Nanobody design against a Helicobacter transcriptional terminator

The binder covers a surface where a helix near the target's C-terminus presents hydrophobic side chains beside a loop with exposed backbone and a short strand. The target is a nucleic acid binding transcriptional terminator from Helicobacter, possibly a single domain of it, and the binder is a nanobody. All structures and binding outcomes here are computed predictions, not experimental measurements.

Target sequence: MKKEKSVIVRFYSAKSIRMCITCKNRFLQSKLIRFKAGETKLSPYNGIGRSFYICNECLIKPKTVNHIKKYIKHNEDIKEQLKEITQIWQVSKK

Starting nanobody: QVQLQESGGGLVQAGGSLRLSCAASGSNIKNGFMGWYRQAPGKQREFVAISYDGGARYAGSVKGRFTISRDNAKNTVYLQMNSLEPEDTAVYYCNVWDNGDKYWGQGTQVTVSA

Predicted structure:
């Protein structure tokens, strides 16, 4: 019993929990789609710099475009760019 | 400038296997997204698979049959294609995403005969 509590604490502290920028729900980082912040185009995260996260369900929500605008600079085509990335992630309906 | 070189295409009978390779070179050889698309004659280019940090995603039509892998030290991505079907016949293109821009290879032909 007490070893399970100790394992749970270490698991929590060793794993990253992140929030989807749209629905504000918390997920393990591995369950979210990660994007690079601070660019002029919407781009998948490349391992360098700041990032933000969107869950699979929110990729197709219209309001997600508005949330993305807080993280990238001077982007006029966020909706089109998000559509392309969503196709790669296979979370949009076929 | 990013350069992509595909190899490993060819002719194979249905049920057979092929392994494609794509080596990346250039100023942005460290990136999180490398993948594969394909284009059959007269059709739109379609997504096949993508490798990212710690994971992979596949088009539904190839899931369970194709496996993408990568060697970060060689900046190379591989596509193992098993249980090939005639409808897998296409030119296969390697793709890299860097800072919102996409770079493409010249493609390698895969032909699957009945």
């Amino acid at each position: 019993m007490k070893k399970e509590k100790s394992v749970i604490v270490r698991f929590y502290s060793a794993k990253s929990i992140r929030m989807c920028i749209t629905c504000k729900n918390r997920f393990l980082q591995s369950k979210l789609i990660r994007f690079k912040a601070g660019e002029t185009k919407l781009s998948p995260y490349n391992g360098i710099g700041r990032s933000f996260y969107i869950c699979n369900e929110c990729l197709i929500k219209p309001k997600t475009v508005n949330h993305i605008k807080k993280y990238i600079k001077h982007n006029e085509d966020i909706k089109e760019q998000l559509k392309e990335i969503t196709q790669i992630w296979q979370v949009s309906k076929k | 400038q990013v350069q992509l070189q595909e190899s490993g295409g060819g002719l194979v009978q249905a049920g057979g296997s092929l392994r494609l390779s794509c080596a990346a070179s250039g100023s942005n050889i460290k990136n999180g997204f490398m993948g594969w698309y394909r284009q059959a004659p007269g059709k739109q280019r379609e997504f096949v698979a993508i490798s990212y940090d710690g994971g992979a995603r596949y088009a539904g039509s190839v899931k369970g049959r194709f496996t993408i892998s990568r060697d970060n030290a060689k900046n190379t991505v591989y596509l193992q294609m098993n249980s090939l079907e005639p409808e897998d016949t296409a030119v296969y293109y390697c793709n890299v995403w860097d800072n919102g821009d996409k770079y493409w290879g010249q493609g390698t032909q895969v032909t699957v005969s009945a």

Numbering is sequential along each chain and follows no antibody scheme. Each trial mutates the template, the best design so far, which stays unless a variant improves on it. Mutated residues belong to the binder, and the partners they touch belong to the target.

Trial 1. G32V/W97I changes Gly32 in CDR1, which grazes Tyr45 and Asn46, and Trp97 in CDR3, which rests against Pro44, Glu84 and Ile85. The variant is predicted to bind worse. No reliable pose emerges. Isoleucine may be too small to bridge loop and helix, although the valine could also be responsible.

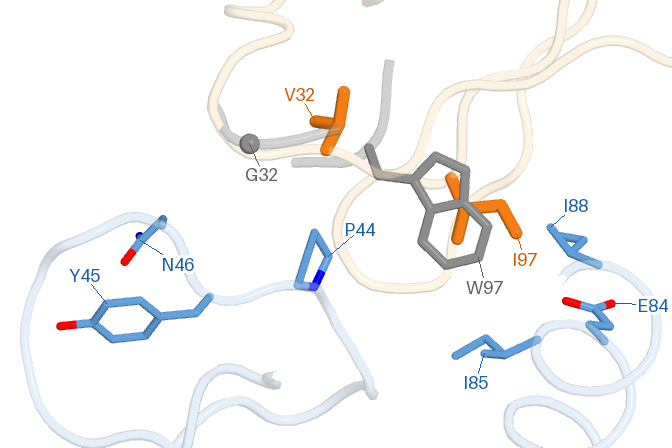
G32V/W97I near target Pro44, Tyr45, Asn46, Glu84 and Ile85, with old side chains gray, new ones orange and target residues blue. Throughout, dashed lines are the polar contacts of just the one model drawn; the text follows the consensus of the predictions, so the two can differ.

Trial 2. G100L/D101L alters CDR3, where the Gly100 backbone hydrogen-bonds to Ser43 and Asp101 forms a salt bridge with Lys41. In predicted binding, this is a step backward. The model cannot place the variant confidently. Leucine cannot pair with lysine, and replacing glycine may restrict the backbone shape that reaches Ser43.

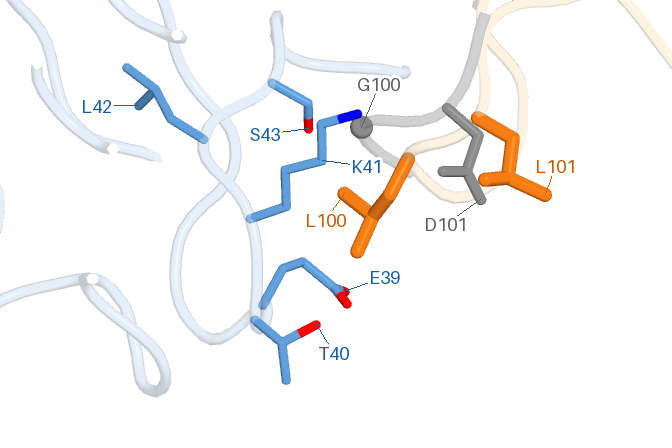
G100L/D101L beside target Lys41, Leu42 and Ser43.

Trial 3. I50V/R57N shortens two CDR2 residues: Ile50 lies against Ile88, while Arg57 lies against Trp89 and hydrogen-bonds to its backbone. The variant is computed to perform on a par with the template. Its pose is uncertain, so contacts cannot explain why the shortening is tolerated.

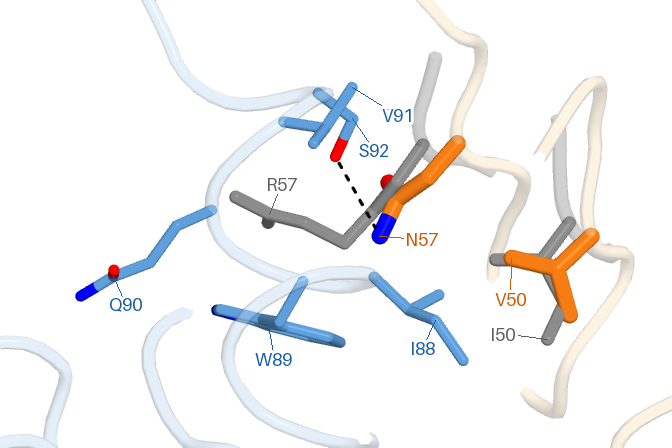
I50V/R57N near target Ile88, Trp89 and Ser92.

Trial 4. G100W/D101W puts large aromatics where glycine bonds to Ser43 and aspartate pairs with Lys41. The calculations indicate that this disfavors complex formation. No dependable pose results. As with the leucines, hydrophobic bulk seems ill suited to this polar edge.

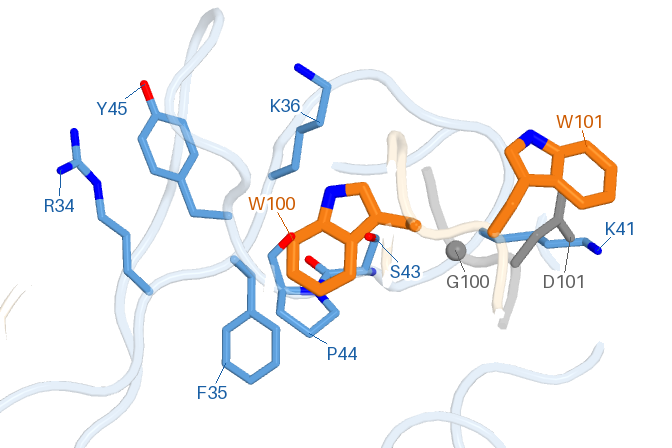
G100W/D101W laid onto the template's pose, near target Lys41, Ser43 and Pro44.

Trial 5. K30R/A56T changes Lys30 in CDR1, which brushes Asn46, and Ala56 in CDR2, which has no steady partner. The variant is expected to bind far better and becomes the template. Arg30 makes no lasting contact, and Thr56 only skims Lys93 and Lys94. However, binder Phe47 now meets target Val91 and Ser92, and binder Arg57 bonds to the Ser92 backbone. The benefit may be indirect, through better seating on the target's tail, and cannot be assigned to either mutation.

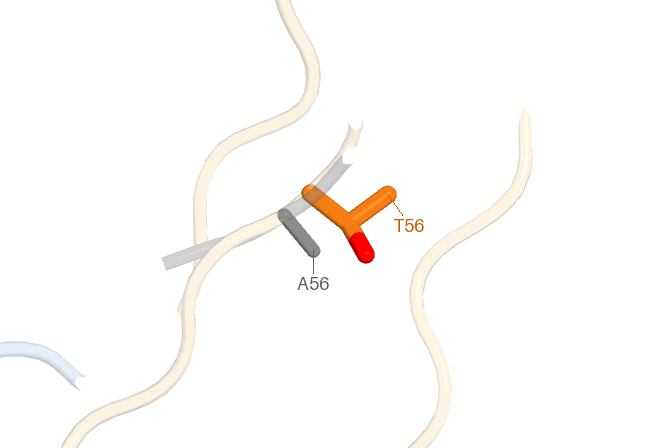
A56T, with no target residue close enough to be drawn.

Trial 6. N31F/N99L replaces Asn31 in CDR1, which touches Gly47, and Asn99 in CDR3, whose backbone bonds to Ser43. The variant is predicted to bind better and is carried forward. Phe31 spreads over Tyr45, Asn46 and Gly47, while Leu99 only grazes Ser43. Binder Tyr37 gains a hydrogen bond to target Glu84, and binder Tyr52 reaches target Ile33. Added packing may outweigh the loss of binder Asp53's salt bridge to Arg34 and binder Phe47's contact with Val91.

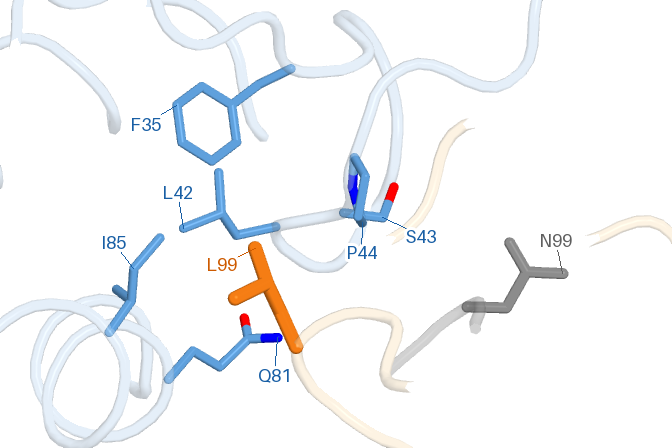
N99L near target Leu42, Ser43 and Pro44, with the old binder laid onto the new pose.

Trial 7. F31N/D98V takes Phe31 off Tyr45, Asn46 and Gly47 and replaces Asp98 in CDR3, which brushes Ser43. In modelled binding this is an improvement, and both mutations are kept. The restored Asn31 touches Asn46 and hydrogen-bonds to its backbone, so a ring is evidently unnecessary here. Val98 remains peripheral, and its contacts reveal no contribution.

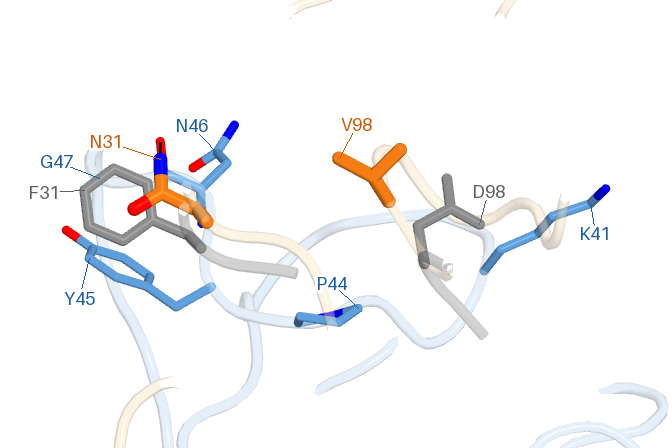
F31N/D98V near target Pro44, Tyr45, Asn46 and Gly47.

Trial 8. Y52S/G55S changes Tyr52, which leans on Trp89, and Gly55, which has no steady partner, both in CDR2. The variant is predicted to perform far worse than the template. It finds no convincing pose. Serine cannot cover tryptophan as a ring does, and losing glycine may also strain the turn.

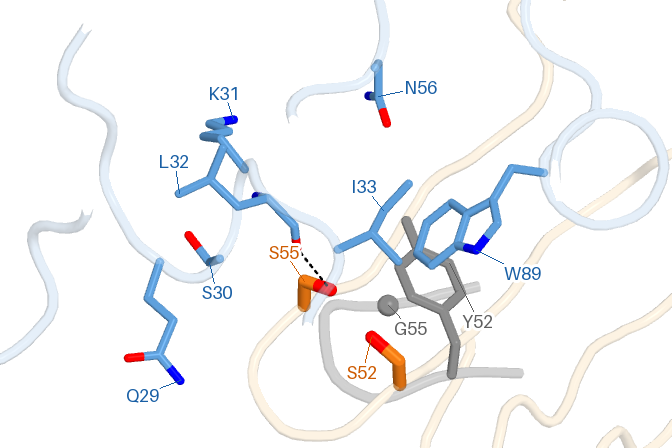
Y52S/G55S near target Ser30, Ile33 and Trp89.

Trial 9. G55S/Y58M again changes the partnerless Gly55, now with Tyr58, which shares a backbone-to-backbone hydrogen bond with Lys93. The calculations strongly disfavor this complex. Its pose is unresolved. Methionine could make the same backbone bond, so suspicion falls on the recurring G55S, though neither trial isolates it.

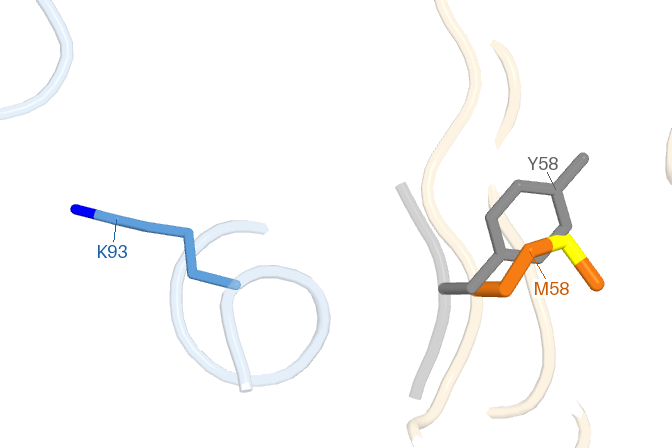
Y58M beside target Lys93.

Trial 10. G54T/L99N changes Gly54 in CDR2, which skims Ser30 and Lys94, and Leu99, whose backbone bonds to Ser43 in the current template. The variant is expected to bind better and becomes the template. Thr54 settles against Ser30 and hydrogen-bonds to the Leu32 backbone, and Asn99 keeps the Ser43 bond. Binder Arg57 loses a bond to target Asn56. Threonine's new contacts are the likelier source of the gain, although both mutations came together.

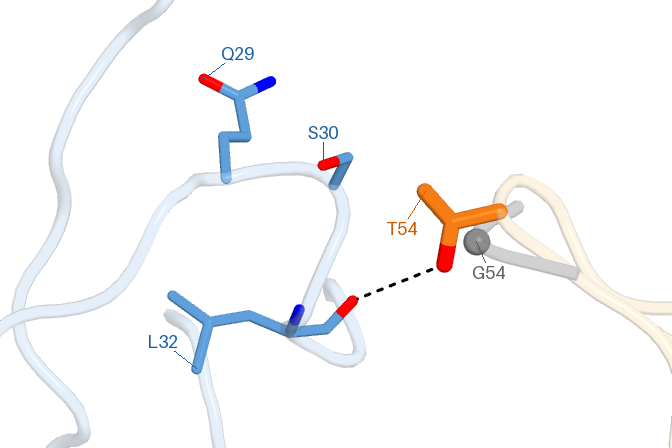
G54T beside target Gln29, Ser30 and Leu32.

Trial 11. Y52G/V98M removes the Tyr52 ring from Trp89 and lengthens Val98, which grazes Ser43. The variant is predicted to bind far worse. No trustworthy pose is found. Together with Y52S, this suggests that Trp89 needs a large neighbor, although each substitution had a companion.

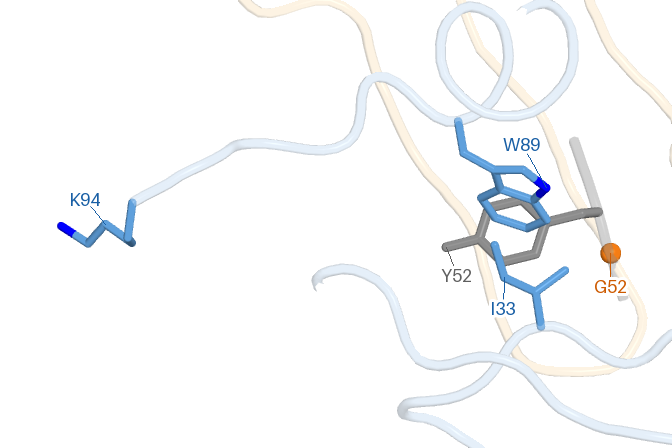
Y52G near target Ile33, Trp89 and Lys94.

Trial 12. T54Y/T56W enlarges Thr54, which touches Ser30 and bonds to Leu32, and Thr56, which skims Lys93 and Lys94. In predicted binding, this is neither a gain nor a loss. Tyr54 gives up the hydrogen bond but covers Gln29 and Ser30, plausibly an even trade. Trp56 stays marginal, and binder Lys63 gains contact with target Lys93.

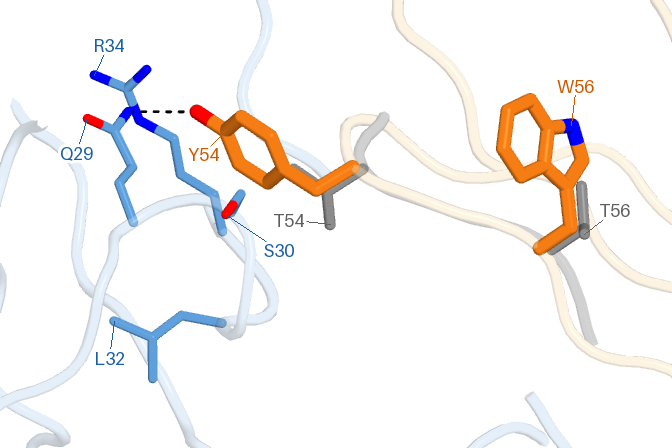
T54Y/T56W near target Gln29, Ser30, Leu32 and Arg34.

Trial 13. W97Y/G100Q replaces Gly100, bonded to Ser43, and Trp97, which now nestles among Phe35, Leu42, Ser43, Pro44 and Ile85 and bonds to the Leu42 backbone. The variant is computed to perform far worse. The pose shifts: Tyr97 lies against Glu84, Ile85 and Ile88, and Gln100 meets Lys41. Binder Phe33 and Tyr52 find new contacts, but Phe47 leaves Ile88 and Thr54 loses both partners. Losing two hydrogen bonds to the target loop probably unseats the binder.

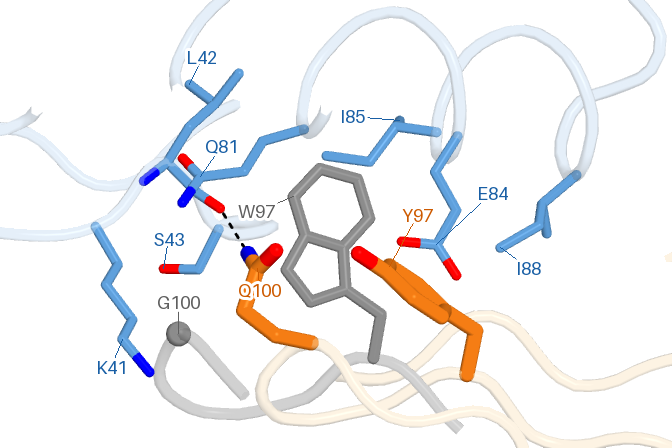
W97Y/G100Q near target Lys41, Leu42, Glu84, Ile85 and Ile88.

Trial 14. R57I/G100H changes Gly100, bonded to Ser43, and Arg57, which now runs along Trp89, Ser92, Lys93 and Lys94 and hydrogen-bonds to Ser92. The calculations indicate that complex formation is strongly disfavored. The placement is unreliable. Isoleucine lacks arginine's reach and donors, but R57N was tolerated in the starting design, so histidine may carry much of the cost.

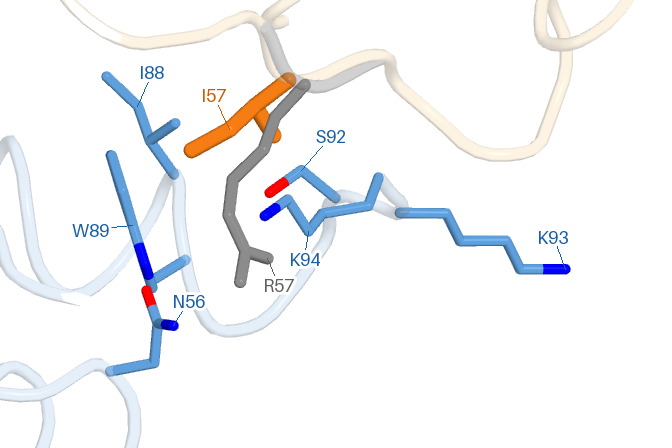
R57I laid onto the template's pose, near target Trp89, Ser92, Lys93 and Lys94.

Trial 15. G100L/D101E changes the glycine bonded to Ser43 and lengthens the acid paired with Lys41. The variant is expected to bind far worse. Leu100 only brushes the stretch from Glu39 to Ser43, and Glu101 has no steady partner. Binder Asn99 loses its Ser43 bond, and binder Arg57 and Lys63 stop packing against Lys94. Retaining the charge is insufficient, probably because leucine displaces the loop.

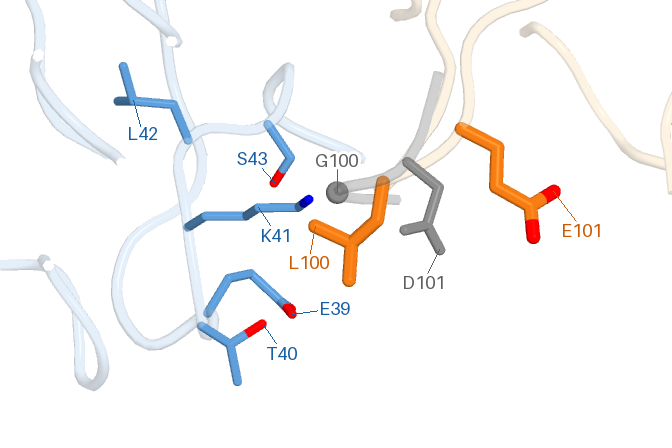
G100L/D101E beside target Glu39 through Ser43.

Trial 16. T56S/D101N trims Thr56, which skims Lys93 and Lys94, and neutralizes Asp101, the partner of Lys41. The variant is predicted to bind about as well. Ser56 stays peripheral, and Asn101 hydrogen-bonds to Lys41. With Gly100 intact, the charge appears dispensable.

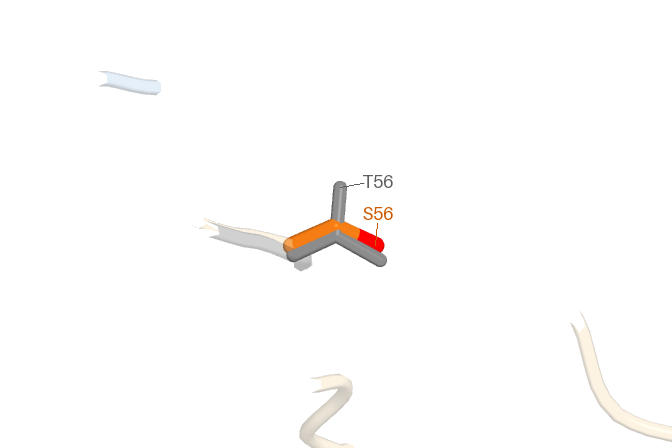
T56S, with no target residue near enough to be shown.

Trial 17. D53N/D101A changes Asp53 in CDR2, which grazes Arg34, and Asp101, paired with Lys41. In modelled binding, this is neither a gain nor a loss. Asn53 contacts Ile33 and Arg34 and bonds to the backbones of Leu32 and Arg34, while Ala101 has no steady partner. Binder Thr54 gains a bond to Ser30, and binder Arg57 exchanges its Ser92 backbone bond for one to Asn56. These gains may offset the missing salt bridge, or that bridge may matter little.

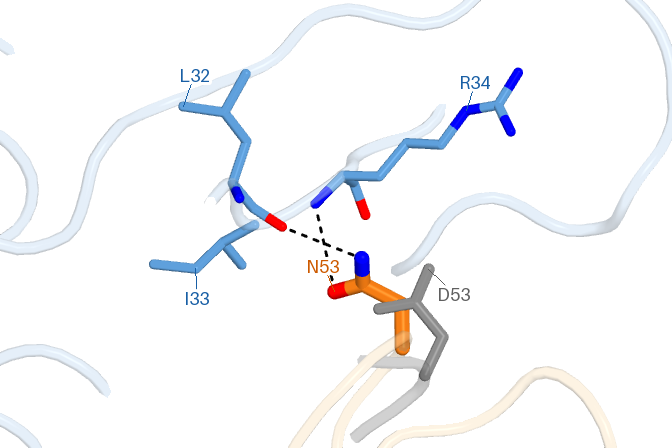
D53N beside target Leu32, Ile33 and Arg34.

The best design comes from trial 10 and differs from the start by K30R/G54T/A56T/D98V. It is predicted to bind far better than the starting nanobody, with a confidently modelled interface.

Final sequence: QVQLQESGGGLVQAGGSLRLSCAASGSNIRNGFMGWYRQAPGKQREFVAISYDTGTRYAGSVKGRFTISRDNAKNTVYLQMNSLEPEDTAVYYCNVWVNGDKYWGQGTQVTVSA

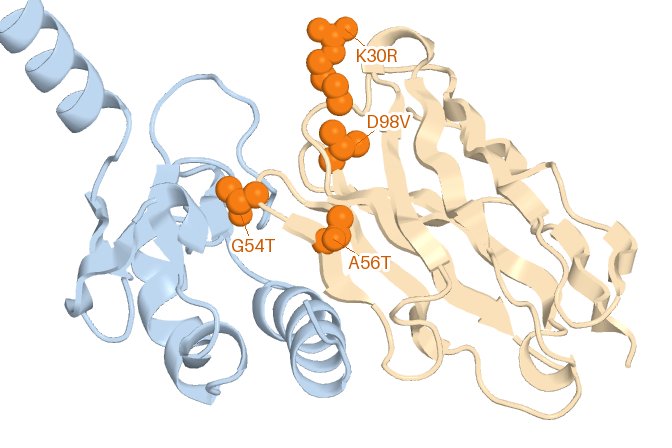
The final complex, with the target pale blue, the binder pale orange and side chains that differ from the start as orange spheres.

The predictions favor a hydrophobic center ringed by hydrogen bonds to the target's backbone. Binder Phe33, Phe47, Ile50 and Tyr52 cover target Ile33, Pro44, Ile85, Ile88 and Trp89, while binder Trp97 bridges loop and helix. At the rim, binder Asn31 bonds to target Asn46, Thr54 to Leu32, and the Asn99 and Gly100 backbones to Ser43. Binder Arg57, Tyr58 and Lys63 hold the target's tail, and Lys102 pairs with target Glu84.

Binder positions 54 and 56 appear to accept varied sizes, and 101 can be neutral. The predictions argue against shrinking Tyr52 or Trp97, replacing Gly55 and, most consistently, putting a bulky side chain at position 100. Because every trial pairs two mutations, these preferences remain inferences.